# Side-chain replacements in a nanobody directed at a DUF4258 domain-containing protein

Target sequence: MIVESIRLRRKIKEKIETKHSITLIEIEKVLLENNPKFRKAKDCFIGMGLWKRHLTIFFNYNAKVKEAGIITAYPSSKWQIKLYKQMK

Starting nanobody (VHH) sequence: QVQLVQSGGGLVQAGGSLRLSCAASVRIDRFPFVGWYRQAPGKQRELVADINSDGDPFYADSGKGRFTISRDNAKNTVYLQMNRLKPEDTAVYYCHAMPPLDPPKDAWGQGTQVTVSS

Computed backbone of the complex, before any changes:
């Protein structure tokens, strides 16, 4: 999977900035640039990766334009970091 | 709060098999992270196998080809079938789940000892 752009709606942006101090720049750096690992879930995809901190990002994927529509994001738990490190 | 109750485990000779079970107090079919970790004496806890909400497994190299993770959504239970066991598989095995909450909180089973004798 390759992500080329991020869609971040205002309500979701405000929520994740308030709860976790996560910005669009952090999401872009993790999903577009810094060796992200992807996992399919029932109704969405999950991206994990490290920029300044390790993030877990839930998103809907539009394969036609390679766009990730952000559902939520939060700092990864240490167990998600261990899973990320073991993924190829 | 998610509670995970493990069963199975025990003493087995090398080459033998065991099945570990982990029953959840809630539905786990939508959990993005459900799996098994293990911790040998003096070592850090490491991933063994994990299964996503679509039922796709991931295996650490240590058990690949010998271990099978599965789940029964009707029973809210996750299984680890361990075949061709080696003394190196001796550890405490922990069930792990992470609900799709924000922020998520890891849930752990109580641990079960697996001992493989040569």

The site on this DUF4258 domain-containing protein combines helical residues, including K19, H20, W79, Q80 and L83, with strand residues such as R39, I46, F58 and Y74. The starting binder meets it with all three complementarity-determining regions (CDRs) and part of its framework. Residues are numbered sequentially along each chain, not by an antibody convention. All structures and effects on binding described here come from prediction, not laboratory measurement.

## Design 1: P99→S

With P99→S included, the binder is predicted to outbind the starting design. In CDR3, P99 has no stable contact, whereas serine grazes target F58, Y74 and Q80. Binder L47 gains a backbone hydrogen bond to target Q86, although binder R30 loses its salt bridge to target D43. Removing the proline ring may let the loop settle more comfortably. S99 is carried forward.

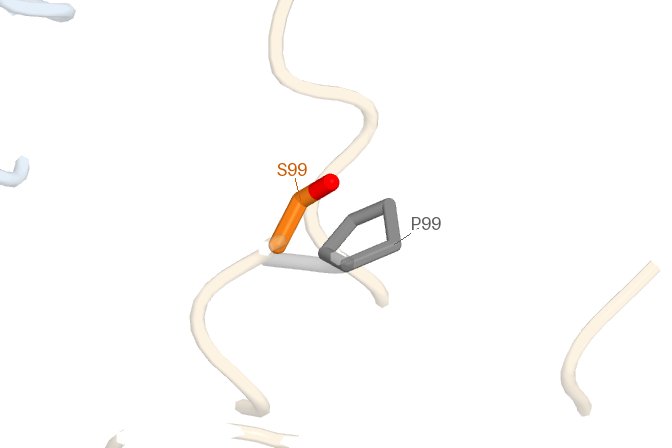
P99→S, with the old side chain in gray and the new in orange; target residues, blue in these close-ups, are too distant to be drawn. In every panel, a dashed line is a polar contact in that particular model; a bond that most other predictions lack is treated as absent in the text.

## Design 2: D106→E

With D106→E, the predicted association deteriorates sharply relative to the best design so far. The CDR3 aspartate only brushes target S77 and W79, yet the variant has no reliable modelled placement. Glutamate keeps the charge and adds one methylene, and such light contacts do not explain so large a loss.

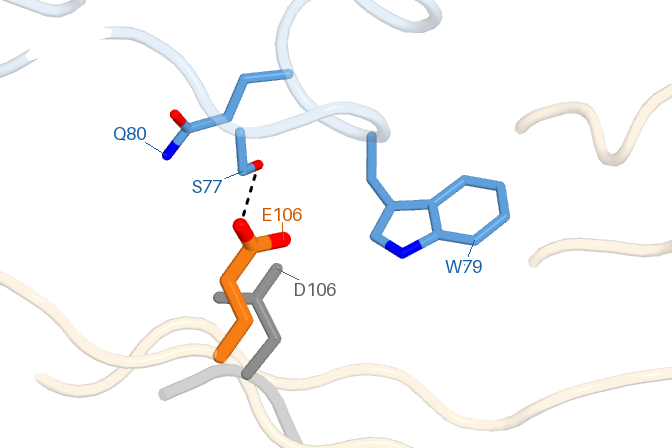
D106→E beside target S77, W79 and Q80.

## Design 3: M98→E and D106→E

After M98→E and D106→E, the binder is expected to hold the target far more loosely than the best design so far does. M98, in CDR3, lies against target I46 and Q80, but the variant cannot be placed with confidence. Since D106→E alone gives a similar loss, the result says little about position 98.

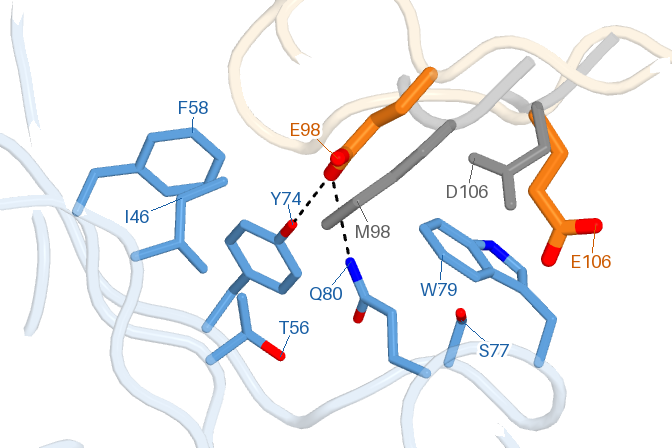
M98→E and D106→E among target residues including I46, S77, W79 and Q80.

## Design 4: D56→S and F58→V

For D56→S and F58→V, the model expects binding to rise. In CDR2, position 56 makes no lasting contact with either side chain. Binder F58 rests against target R39 and M87, while the smaller valine meets L83, Q86 and M87, a largely nonpolar helical patch that plausibly suits it. Binder P32 gains a backbone hydrogen bond to target R39, and binder F33 regains target M48 and Q80, although binder D54 loses its salt bridge to target K40. Both replacements are kept, and neither can be credited alone.

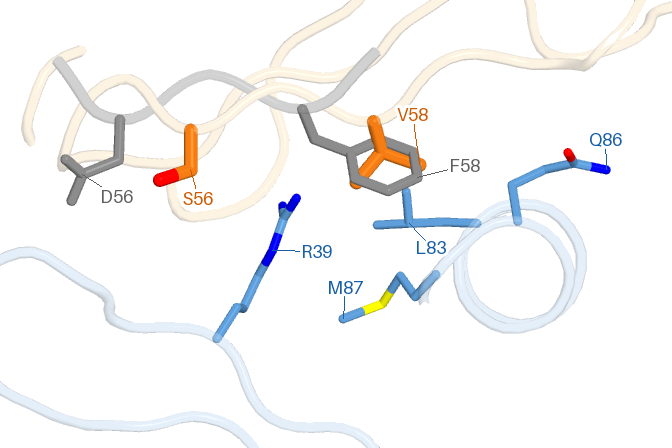
F58→V and D56→S, with target R39, L83, Q86 and M87.

## Design 5: D50→Y and P104→L

The variant with D50→Y and P104→L is judged far worse in predicted binding than the best design so far. Tyrosine at CDR2 position 50 keeps the contact with target L83 but, being neutral, forfeits the salt bridge to target R39. In CDR3, leucine loses the packing of P104 against target Y74. Either loss could account for the decline.

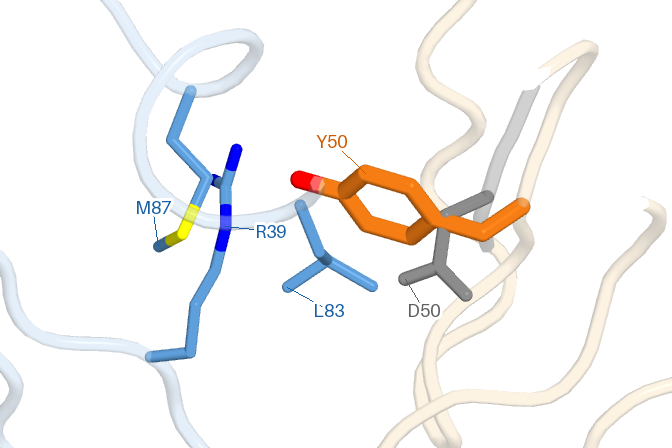
D50→Y with target R39, L83 and M87.

## Design 6: P32→M and Y59→H

As long as P32→M and Y59→H are included, the binder is predicted to fall far short of the best design so far. P32, in CDR1, sits against target I46 and F58 and bonds through its backbone to R39, whereas binder Y59 in CDR2 scarcely reaches target Q86. No dependable complex emerges. The proline has more to lose, but the two effects are not separated.

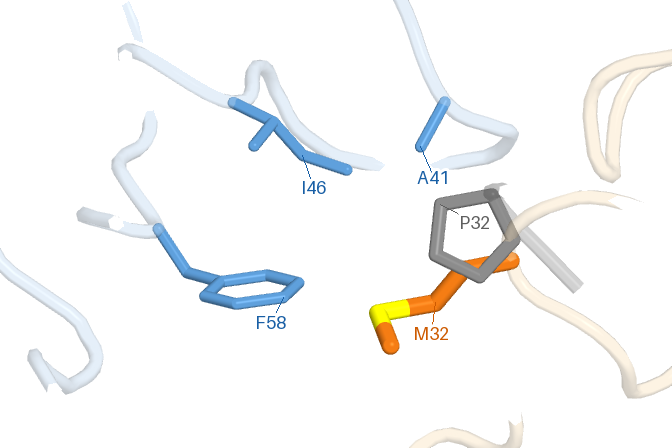
P32→M near target A41, I46 and F58.

## Design 7: R30→S

With R30→S, the modelled association weakens greatly. This CDR1 arginine only skims target K42, and serine makes no persistent contact. The losses lie elsewhere: binder P32 gives up its hydrogen bond to target R39, binder F33 leaves target Q80, and binder V58 leaves target L83. R30 may therefore support the loop's shape or the binder's orientation.

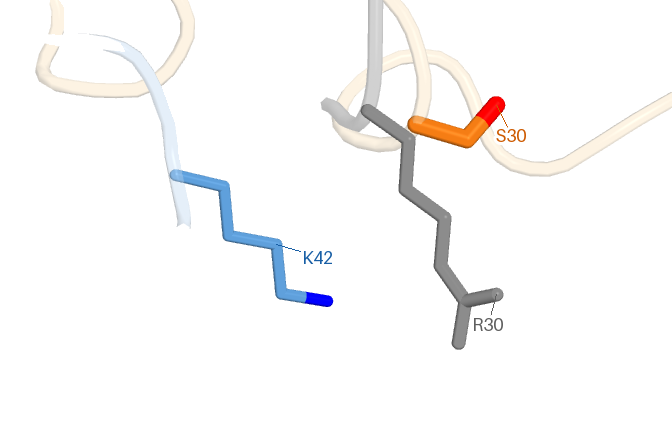
R30→S beside target K42.

## Design 8: P32→A

After P32→A, the predicted hold on the target is much looser than that of the best design so far. Alanine still touches target F58 but loses both the packing against I46 and the backbone hydrogen bond to R39. This single replacement isolates the proline, whose ring probably covers nonpolar surface while holding the backbone in a bonding position.

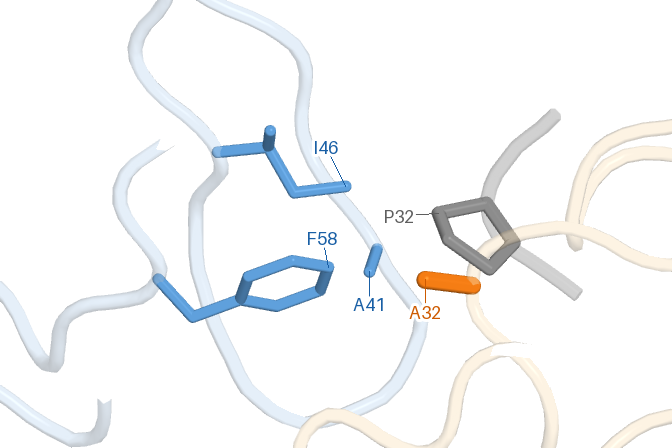
P32→A near target A41, I46 and F58.

## Design 9: P32→Q and N52→Q

For P32→Q and N52→Q, the model expects binding to fall steeply. N52, in CDR2, lies along target R39, and with both glutamines present the binder's position is uncertain. The result fits a need for proline at position 32, which smaller, longer and more polar residues all fail to meet, but leaves the effect of N52→Q unresolved.

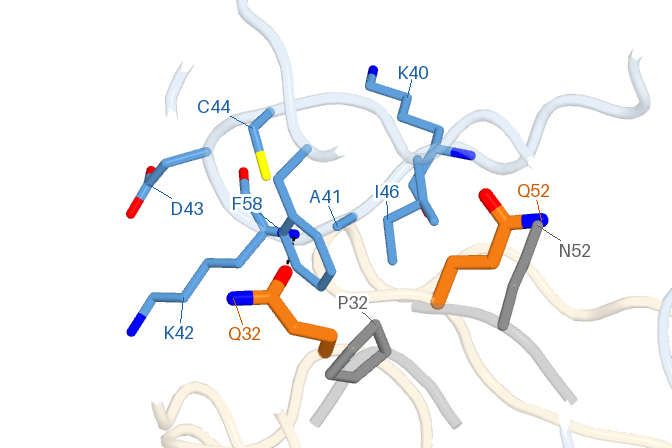
P32→Q and N52→Q among target residues including K40, K42, I46 and F58.

## Design 10: V34→I

Set against the best design so far, the V34→I variant is judged much worse in computed binding. Neither side chain at this CDR1 position stays in touch with the target. However, binder P32 loses its hydrogen bond to target R39, and binder F33 loses target M48 and Q80. The added methyl group may displace these neighbours, and a restored salt bridge from binder D54 to target K40 apparently does not compensate.

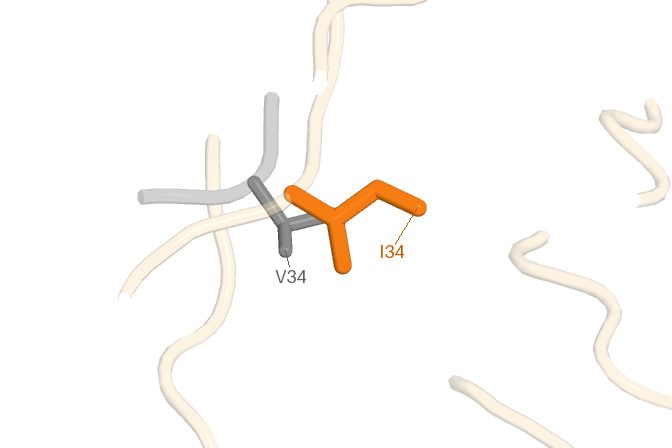
V34→I, with no target residue near enough to be drawn.

## Design 11: P100→G and L101→T

Provided P100→G and L101→T are included, the binder is expected to outbind the best design so far. Before and after, these CDR3 positions only graze target F58 and Y74, respectively, and binder S53 loses a hydrogen bond to the backbone of target K42. The contacts do not explain the gain, though a more flexible, less hydrophobic loop might. Both replacements are carried forward.

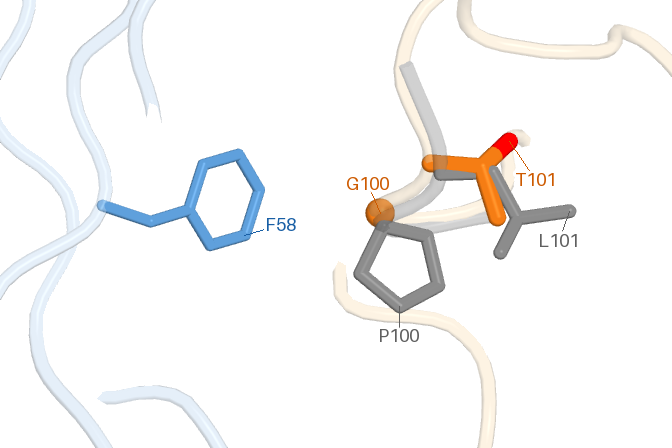
P100→G and L101→T beside target F58.

## Design 12: D106→E

With D106→E in this newer background, the predicted association holds at about the level of the best design so far. Both acids lightly touch target W79, and binder S53 loses a hydrogen bond to the backbone of target K40. The contrast with design 2 suggests that tolerance of the longer side chain depends on the surrounding sequence. D106 is retained.

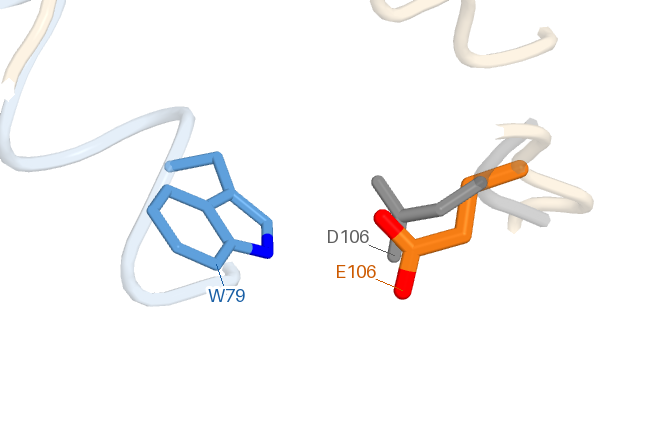
D106→E next to target W79.

## Design 13: D50→K and S53→T

After D50→K and S53→T, the binder is predicted to hold on far more loosely than the best design so far. In CDR2, D50 pairs with target R39 and S53 bonds to the backbone of target K40, but the variant yields no trustworthy arrangement. Lysine would face arginine with a like charge, a plausible cause consistent with design 5, although threonine's extra bulk may contribute.

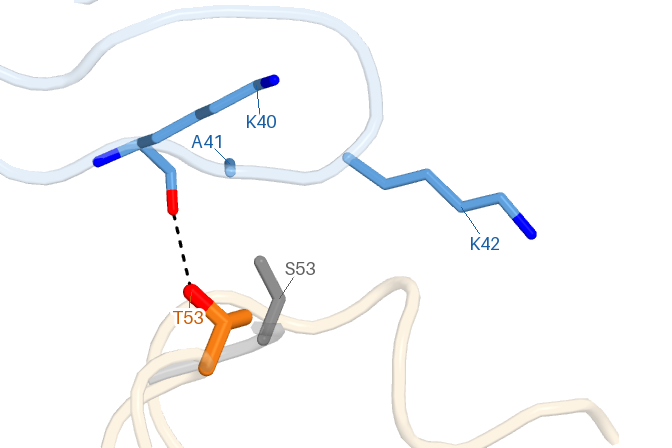
S53→T beside target K40, A41 and K42.

## Design 14: M98→E

For M98→E alone, the model expects binding to rise. Methionine here rests against target W79 and Q80. Glutamate keeps the Q80 packing and adds hydrogen bonds to target S77 and Q80, while binder D106 gains one to target W79. A carboxylate appears to suit these polar groups, and the loss in design 3 was evidently not an inevitable effect of it. E98 is carried forward.

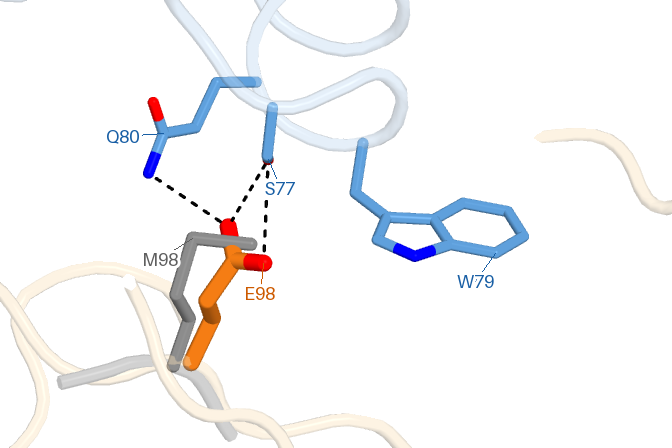
M98→E with target S77, W79 and Q80.

## Design 15: V58→F and E98→Q

The variant with V58→F and E98→Q is judged far worse than the best design so far in predicted binding. Both positions keep their partners: target L83, Q86 and M87 for binder 58, and target S77 and Q80 for binder 98. However, binder Y37 and D106 lose their hydrogen bonds to target W79, and binder A60 leaves target Q86. The larger ring or the missing charge may unsettle the fit against this helix.

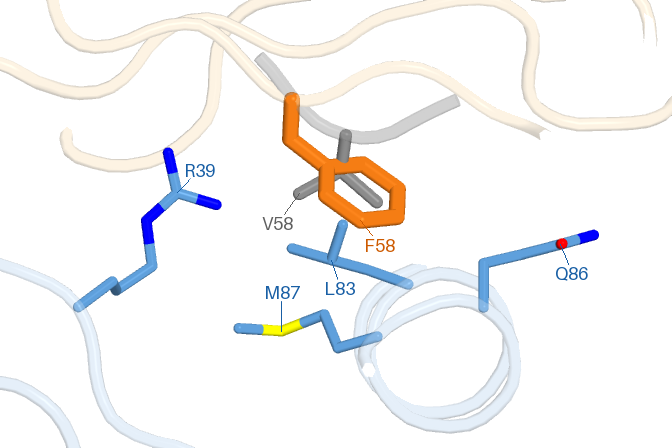
V58→F with target R39, L83, Q86 and M87.

## Design 16: F33→M and H96→D

When F33→M and H96→D are included, the binder is predicted to underperform the best design so far by a wide margin. F33, in CDR1, nestles among target I46, M48, Q80 and L83, and H96, in CDR3, lies against target W79. The variant has no well-defined placement. Both replacements remove a ring from a packing surface, and their shares cannot be distinguished.

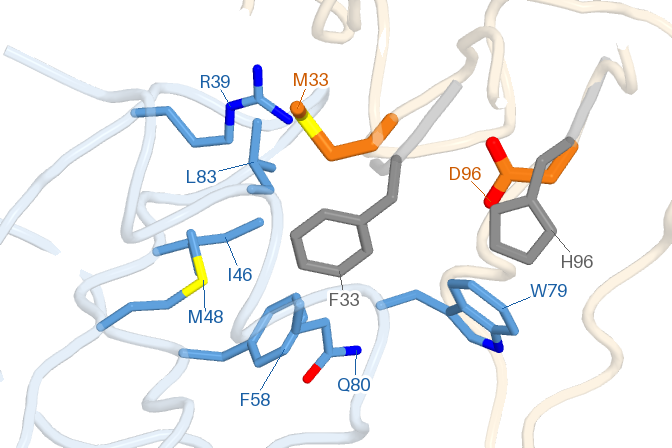
F33→M and H96→D laid onto the earlier design's pose, with target residues including I46, M48, W79, Q80 and L83.

## The resulting nanobody

The best overall is design 14, which carries D56→S, F58→V, M98→E, P99→S, P100→G and L101→T. Its interface is confidently modelled, and its predicted binding is far better than that of the starting design.

Final sequence: QVQLVQSGGGLVQAGGSLRLSCAASVRIDRFPFVGWYRQAPGKQRELVADINSDGSPVYADSGKGRFTISRDNAKNTVYLQMNRLKPEDTAVYYCHAESGTDPPKDAWGQGTQVTVSS

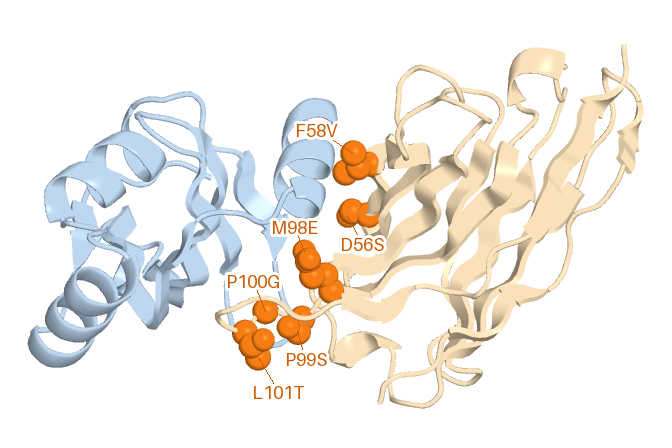
The whole final complex, with the target in pale blue, the binder in pale orange and side chains that differ from the start as orange spheres.

## What the target asks of a binder

The predictions favor a preserved CDR1, with proline at binder position 32 against target I46 and F58, and probably an aromatic ring at 33. Binder R30 and V34 should also stay, since replacing either is costly despite little or no direct contact.

Acidic side chains appear to suit three places: binder D50 opposite target R39, binder E98 at target S77 and Q80, and binder D102 at target K19 and H20. Only E98 is supported by an isolated replacement, and D102 is never varied. Target W79 is surrounded by binder Y37, R45, H96 and W108, while binder L47 and V58 cover the helix around target L83 and Q86.

Paired replacements tentatively favor a compact nonpolar residue at binder 58, small residues at 100 and 101, and proline at 104 against target Y74, while serine at 99 helps on its own. The predictions argue against positive charge facing target R39, loss of rings from the packed centre, and lengthening binder D106, which is at best neutral.